# Editing a nanobody against a DUF433 protein

The target is a DUF433 domain-containing protein from Bacteroidota.

Target sequence: MKSVILIQVMSNQLLTISPEVLGGTPVFFNTRVPVKNLFDYLKGGDSLKDFLTDFPSVSKEQALKVLSLAENILTINPANEAAA

Starting nanobody, numbered sequentially: DVQLVESGGGLVQPGGSLRLSCAYSGSTSSILAMDWYRQAPGKERELVAGIHIQRRGYADSTNYADSVKGRFTISRDSAKNTVYLQMNSLKPEDTAVYYCNAVLDLRSGYDDYWGQGTQVTVSS

A model of the two together, with the target as the first chain:
Amino acid sequence: MKSVILIQVMSNQLLTISPEVLGGTPVFFNTRVPVKNLFDYLKGGDSLKDFLTDFPSVSKEQALKVLSLAENILTINPANEAAA
Amino acid sequence: DVQLVESGGGLVQPGGSLRLSCAYSGSTSSILAMDWYRQAPGKERELVAGIHIQRRGYADSTNYADSVKGRFTISRDSAKNTVYLQMNSLKPEDTAVYYCNAVLDLRSGYDDYWGQGTQVTVSS
């Protein structure tokens, strides 16, 4: 299941995970910006706009897609996933 | 543009230590990450250690190749614009030319900058 989710994330062009890019750190697709940076900003009280200003290679659409993925994962009801 | 100057390479006996330095200068505010790579004769260049440089006071993060984990430490002194690779417990297989790399996130896209490399030789 975890491997299938990772493959689907990569095939949906959300993330790039390659040893040639920051040692395999997950980055936004076709960028070298770690996805972790977005969450650091938000957890630290900085806005999505602040993040996009500081990392201009990441589009708003990419950031929102990553946030939506995280939302979907976190809002999955375990009972429903076990039935599916 | 960013300029990278490596130093600190040399000849050392097995079990010894060296500290490599990479001084960076120029348009450094766009640097996203700094990495150390190495290339031994007849081998492909490989990542050794990396440091992801955060902004706004968020903590840097580091990563290491399995072959050097526990022996090498990457660190940064932002006041000196320098990244270090502390190499302890050196082995003959660590012999290589070590390259510093900087990754920049620019409005026009990404740029990679490389130093000229510094030779590390581990031999008795």

All structures and outcomes here are computed predictions, untested by experiment.

## Variant 1

Q: Binder H52 touches target P34 and hydrogen-bonds to N37, while binder D105 hydrogen-bonds to target S57. What do H52L and D105I do?

A: Predicted binding is weaker, so the starting design remains the reference. The model cannot place this binder reliably. Both new side chains lack hydrogen-bonding groups, a plausible cause.

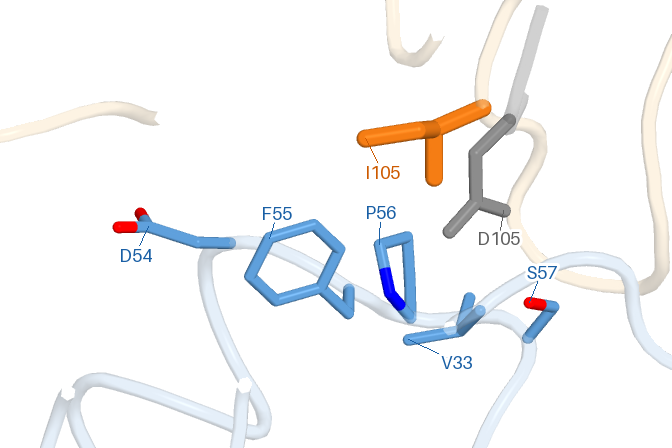
D105I near target F55, P56 and S57, with the old side chain gray, the new one orange and target residues blue. Here and below, any dashes link polar atoms that lie close in one sampled model; the text goes by what most predictions agree on, which may be fewer bonds.

## Variant 2

Q: Binder D35 has no steady target contact, and D105 sits against target P56 and S57. How do D35Y and D105Y fare?

A: The pair is computed to be unfavorable, again without a dependable pose. Tyrosine may be too bulky to reproduce aspartate's bonds to target S57.

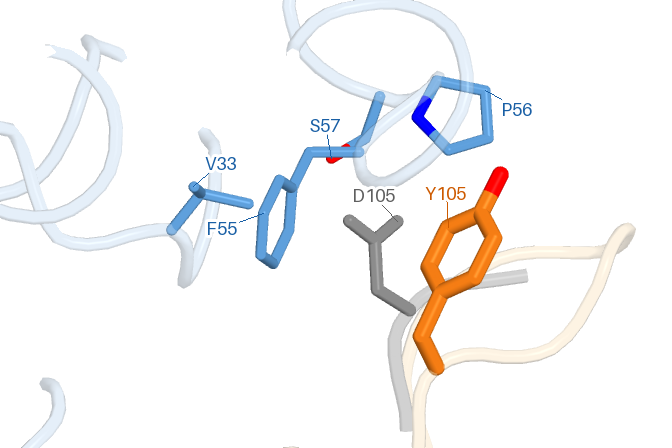
D105Y beside target V33, F55, P56 and S57.

## Variant 3

Q: Binder L32 rests on target R32, V33 and F55, and binder R55 on target D54 and F55. What follows from L32N and R55K?

A: Predicted binding is stronger, and this becomes the reference. The binder's N32 and K55 hydrogen-bond to the backbones of target R32 and D54, respectively. These bonds may outweigh those that binder Y110 loses, though neither edit is tested alone.

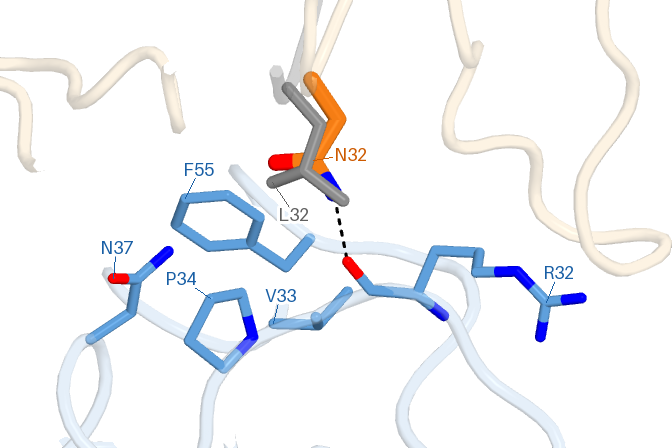
L32N among target R32, V33 and F55.

## Variant 4

Q: Binder D35 grazes target L22, and binder Y110 touches and hydrogen-bonds to target R32. What about D35Q with Y110W?

A: The change is computed to be highly favorable, and both edits join the reference. W110 lies against target T31 and R32, Q35 makes only faint contact, and binder L106 gains a backbone hydrogen bond to target S57. Tryptophan's broad ring may suit the arginine, although removing D35's charge could also help.

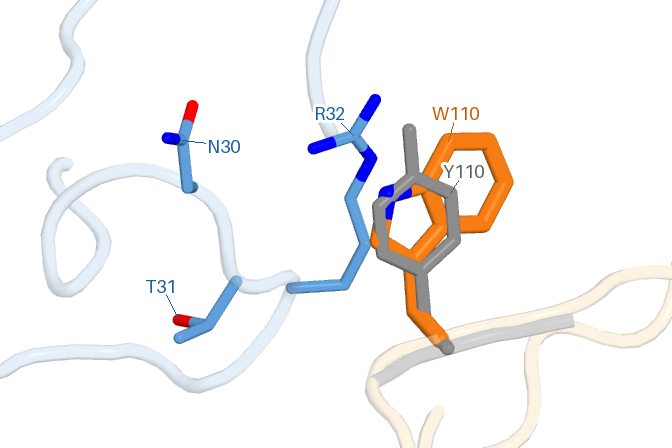
Y110W next to target N30, T31 and R32.

## Variant 5

Q: Binder Y58 covers target D40, Y41 and G44 and hydrogen-bonds to Y41 and D46. Binder L106 bonds to target S57 through its backbone. How do Y58L and L106I compare?

A: Predicted binding is weaker. L58 still touches target D40 and Y41, but the hydrogen bonds at both edited positions disappear. Leucine probably replaces only part of what tyrosine supplies.

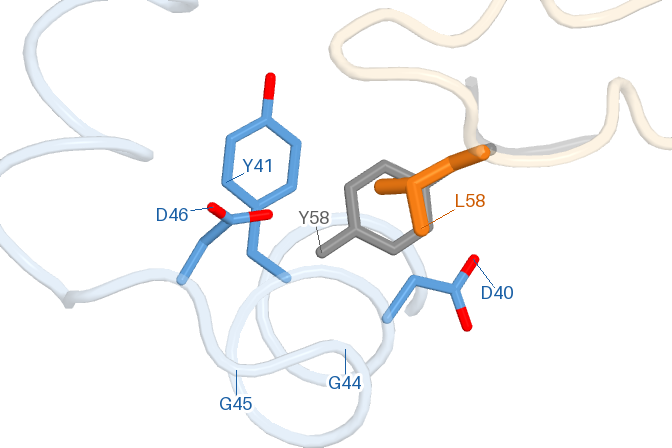
Y58L facing target D40, Y41, G44 and D46.

## Variant 6

Q: Binder D105 hydrogen-bonds to target S57, and binder W110 leans on target T31 and R32. What happens with D105E and W110Y?

A: Predicted binding is much weaker. E105 keeps the bonds and Y110 adds one to target R32, so the contacts do not explain the drop. The reversal of Y110W hints that the larger ring matters, but glutamate's extra length is another candidate.

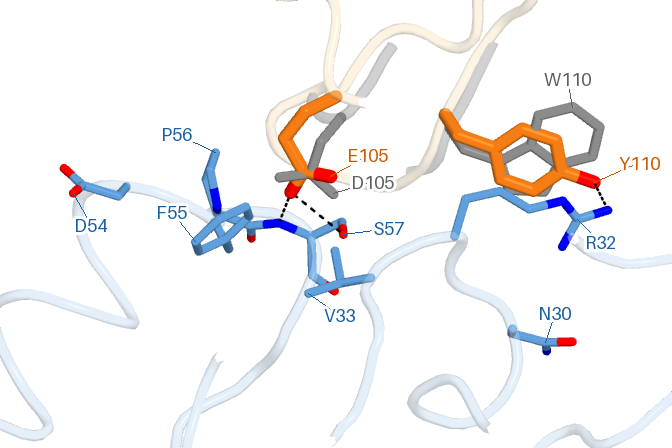
D105E and W110Y with target R32, F55, P56 and S57.

## Variant 7

Q: Binder K55 bonds to target D54's backbone, and binder Y58 to target Y41 and D46. What is the effect of K55F and Y58D?

A: They are computed to be strongly unfavorable. The new phenylalanine touches target D54 and F55, but D58 puts a negative charge near target D46, which also loses its salt bridge to binder R56. Repulsion on this acidic surface is a likely contributor.

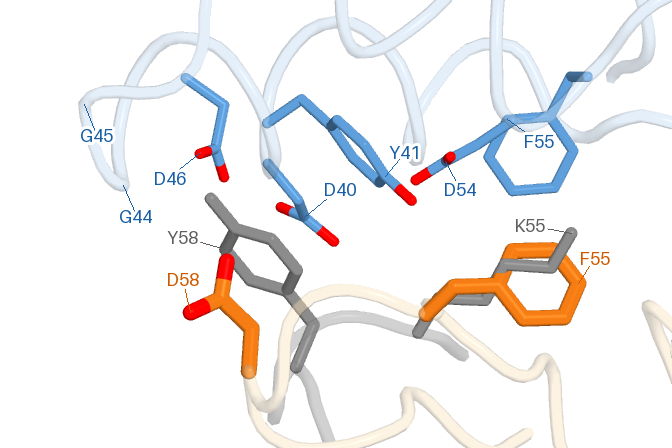
Y58D and K55F near target Y41, D46, D54 and F55.

## Variant 8

Q: Binder G109 brushes target S57, while binder W110 contacts target T31 and R32. Where do G109Q and W110E lead?

A: They lead to far weaker predicted binding. Q109 only skims target R32, and E110 forms no lasting contact despite a charge that complements arginine. Position 110 seems to need ring surface more than charge, though losing glycine's flexibility may also cost.

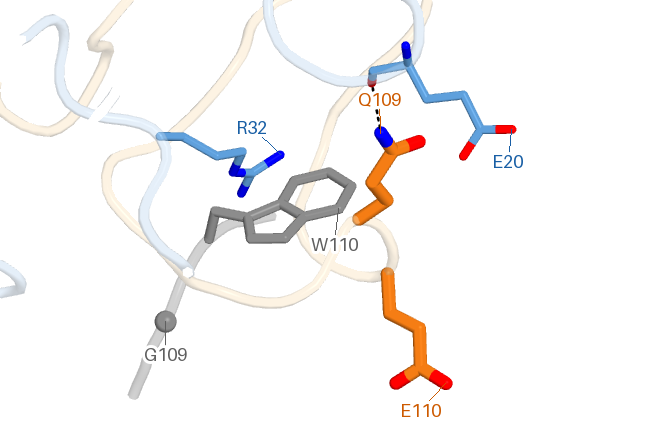
W110E and G109Q near target E20 and R32, with the old binder overlaid on the new pose.

## Variant 9

Q: Binder R56 forms salt bridges with target D46, D50 and D54, and both it and binder Y58 touch target Y41. What do R56V and Y58L bring?

A: The result is computed to be highly unfavorable, and the binder's placement is uncertain. These hydrophobic side chains presumably leave the target's aspartates without partners.

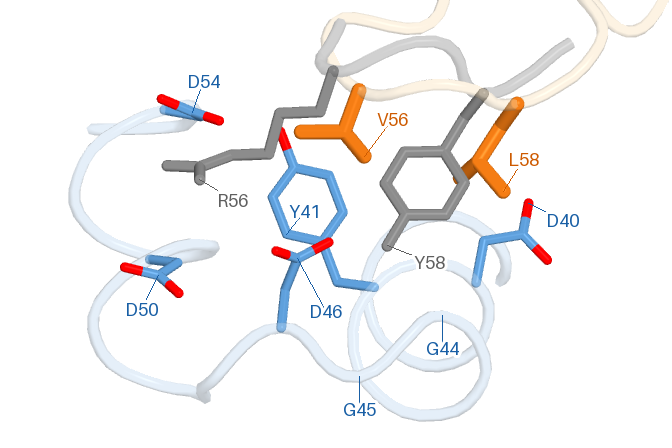
Y58L and R56V by target Y41, D46, D50 and D54.

## Variant 10

Q: Binder T28 makes no steady contact, and binder A33 grazes target L22. How do T28I and A33D perform?

A: Predicted binding is stronger, and the reference takes both edits. D33 settles against target L22 and forms a salt bridge with target R32, while binder H52 regains its bond to target N37. I28 has no steady contact, so the charge pair is the likelier explanation.

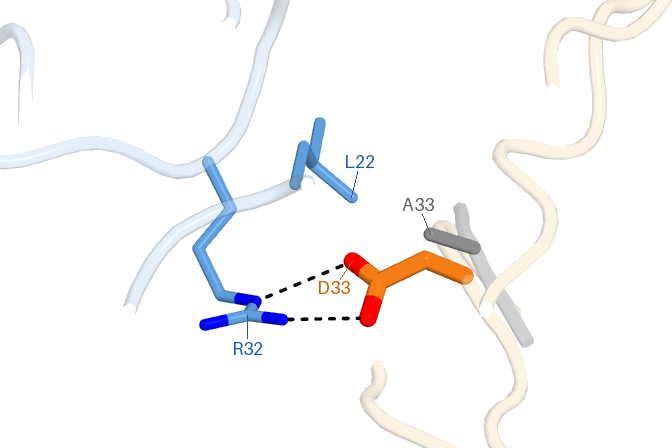
A33D beside target L22 and R32.

## Variant 11

Q: Binder Y58 hydrogen-bonds to target D40, Y41 and D46, while binder L106 lightly touches target P56 and S57. What comes of Y58K and L106Y?

A: Predicted binding is much weaker. Y106 makes a backbone bond to target S57. K58 pairs with target D46, but binder R56 loses that partner, and position 58 no longer reaches target D40 or G44. Opposite charge apparently cannot replace the tyrosine's fit.

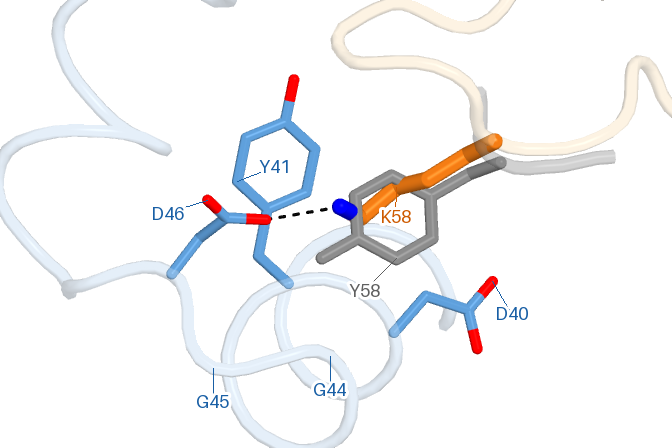
Y58K with target D40, Y41, G44 and D46.

## Variant 12

Q: Binder K55 bonds to target D54's backbone, and binder R56 pairs with target D46, D50 and D54. What changes with K55R and R56T?

A: This variant is computed to be unfavorable. Binder R55 only brushes target Y41 and D54, and T56 holds no contact. Shifting the arginine by one position seems to put it out of reach of the salt bridges.

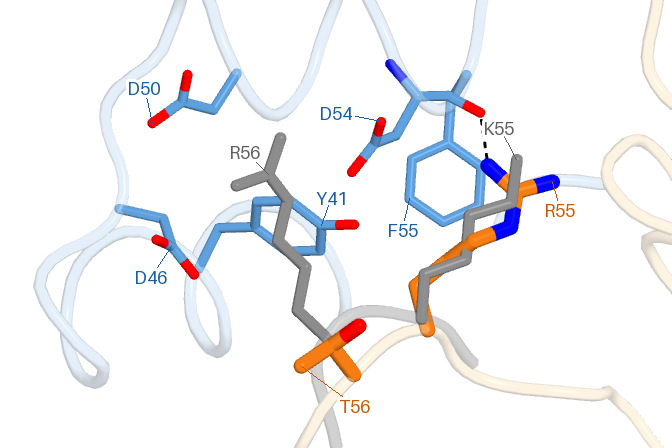
K55R and R56T near target Y41, D46, D50 and D54.

## Variant 13

Q: Binder N32 hydrogen-bonds to target R32's backbone, and binder D105 to target S57. How do N32L and D105F turn out?

A: Predicted binding is weaker. L32 has no steady contact, and F105 rests on target P56 and S57 without hydrogen bonds. Both sites appear to prefer short polar side chains.

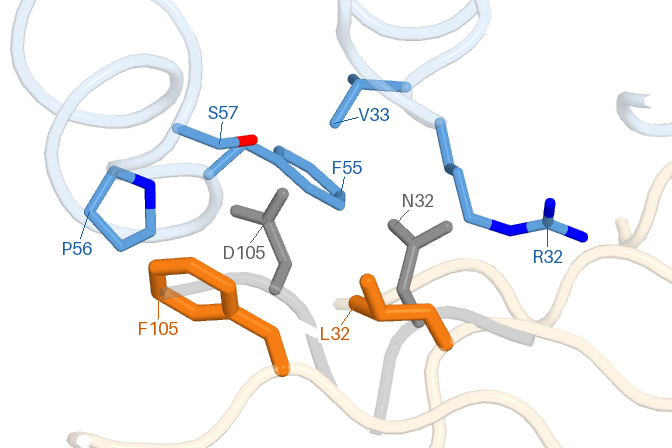
D105F and N32L among target R32, F55, P56 and S57.

## Variant 14

Q: Binder Y58 spans target D40, Y41, G44 and D46, and binder L106 skims target P56 and S57. What do Y58A and L106A do?

A: They are computed to be very unfavorable. A106 touches as lightly as leucine does, whereas A58 loses every steady contact, which points to the missing tyrosine.

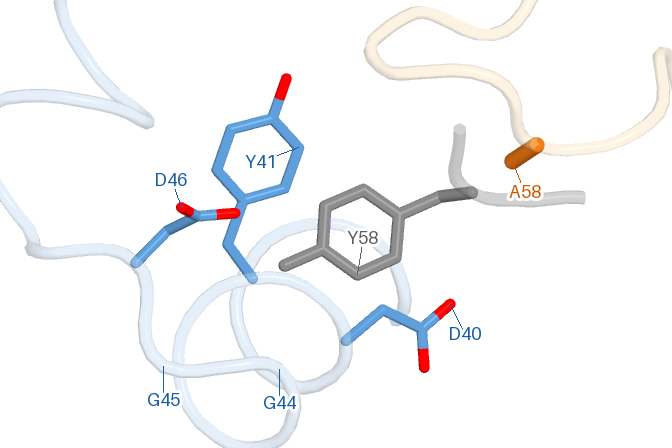
Y58A opposite target D40, Y41, G44 and D46.

## Variant 15

Q: Binder N32 bonds to target R32's backbone, and binder R107 grazes target P56. What is the outcome of N32Q and R107K?

A: Predicted binding is far weaker. Q32 keeps the bond and K107 remains in light contact, so the contacts offer no clear reason.

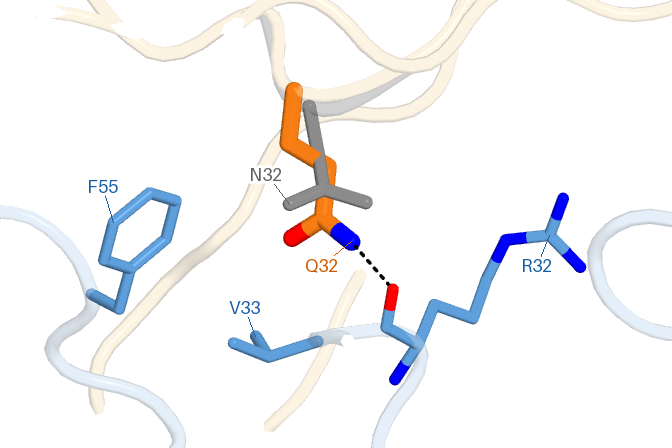
N32Q next to target R32, V33 and F55.

## Variant 16

Q: Binder D33 pairs with target R32, and binder Y58 bonds to target D40, Y41 and D46. What about D33G with Y58Q?

A: The combination is computed to be strongly unfavorable. G33 loses the salt bridge. Q58 still touches target Y41 and bonds to D46, but gives up the backbone bonds. Either loss could contribute.

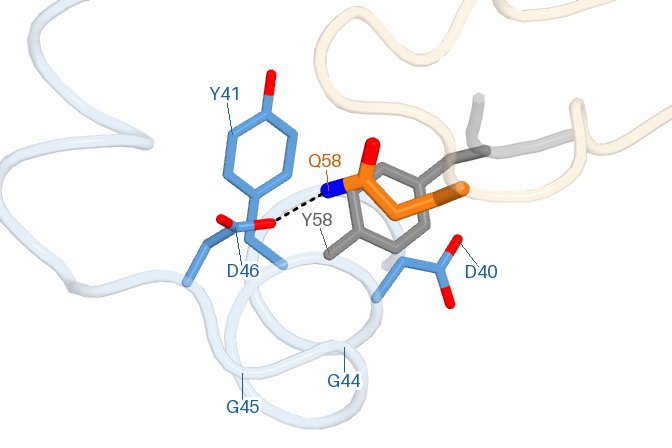
Y58Q near target D40, Y41, G44 and D46.

## Variant 17

Q: Binder H52 touches target L22 and P34 and bonds to N37, while binder L106 brushes target P56 and S57. How do H52W and L106T fare?

A: Predicted binding is much weaker. W52 reaches target T25 and the R32 backbone but drops the N37 bond, and T106 has no steady contact. Binder D105 also fits less closely, so the bulky ring may shift the interface.

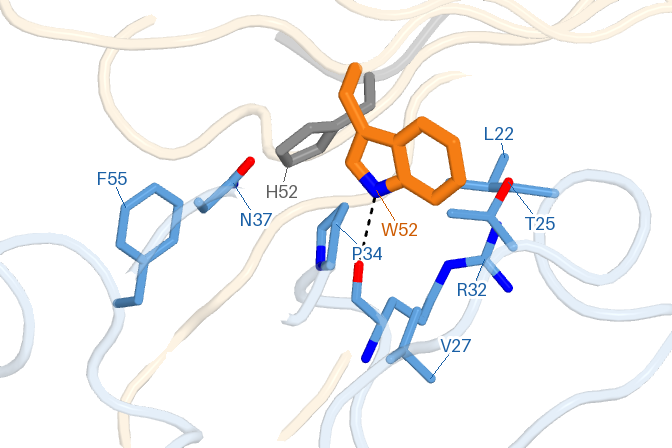
H52W among target L22, T25, R32, P34 and N37.

## Variant 18

Q: Binder D33 forms a salt bridge with target R32, as does binder R56 with target D46, D50 and D54. What follows from D33N and R56T?

A: The edits are computed to be highly unfavorable, and no reliable pose emerges. Neutralizing both positions probably removes charge pairs that orient the binder.

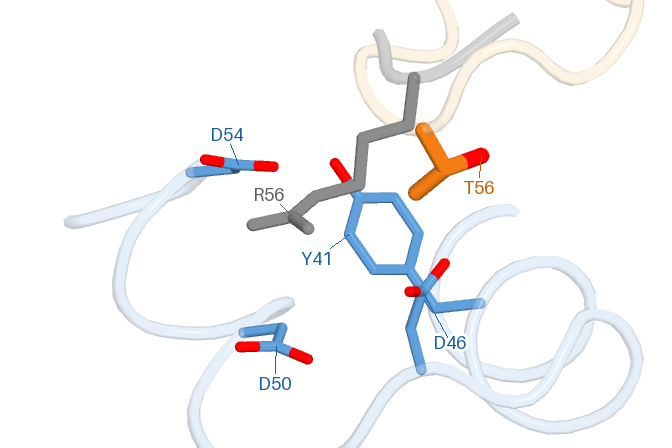
R56T facing target Y41, D46, D50 and D54.

## What the target wants

Variant 10 is the best design, with a confidently modelled interface and much stronger predicted binding than the start. It carries T28I, L32N, A33D, D35Q, R55K and Y110W.

Final sequence: DVQLVESGGGLVQPGGSLRLSCAYSGSISSINDMQWYRQAPGKERELVAGIHIQKRGYADSTNYADSVKGRFTISRDSAKNTVYLQMNSLKPEDTAVYYCNAVLDLRSGWDDYWGQGTQVTVSS

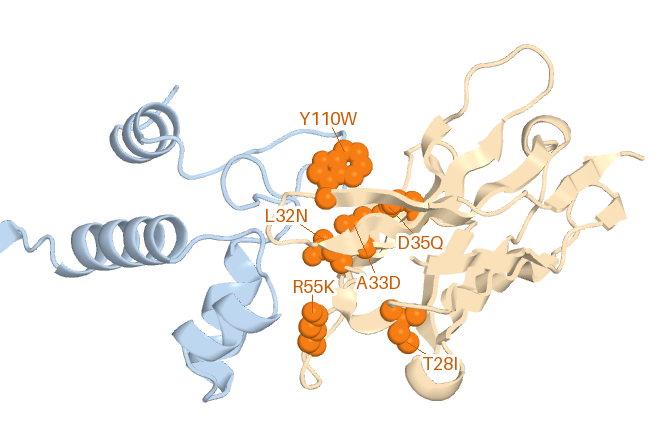
The final complex, with the target pale blue, the binder pale orange and side chains that differ from the start as orange spheres.

Edits come in pairs, so individual preferences are inferences. In CDR2, the predictions favor arginine at binder position 56 against target D46, D50 and D54, and tyrosine at 58, whose ring and hydroxyl fit target D40, Y41, G44 and D46. Binder K55 bonds to target D54's backbone, and binder H52 and Q54 to target N37.

Around target R32, they favor asparagine at binder position 32 and aspartate at 33. In CDR3, they favor aspartate at 105 for target S57, and tryptophan at 110, although that ring is not a steady contact in the final model.

The predictions argue against shortening R56, replacing Y58, placing an acid near target D46, or putting hydrophobic bulk at binder positions 52 and 105.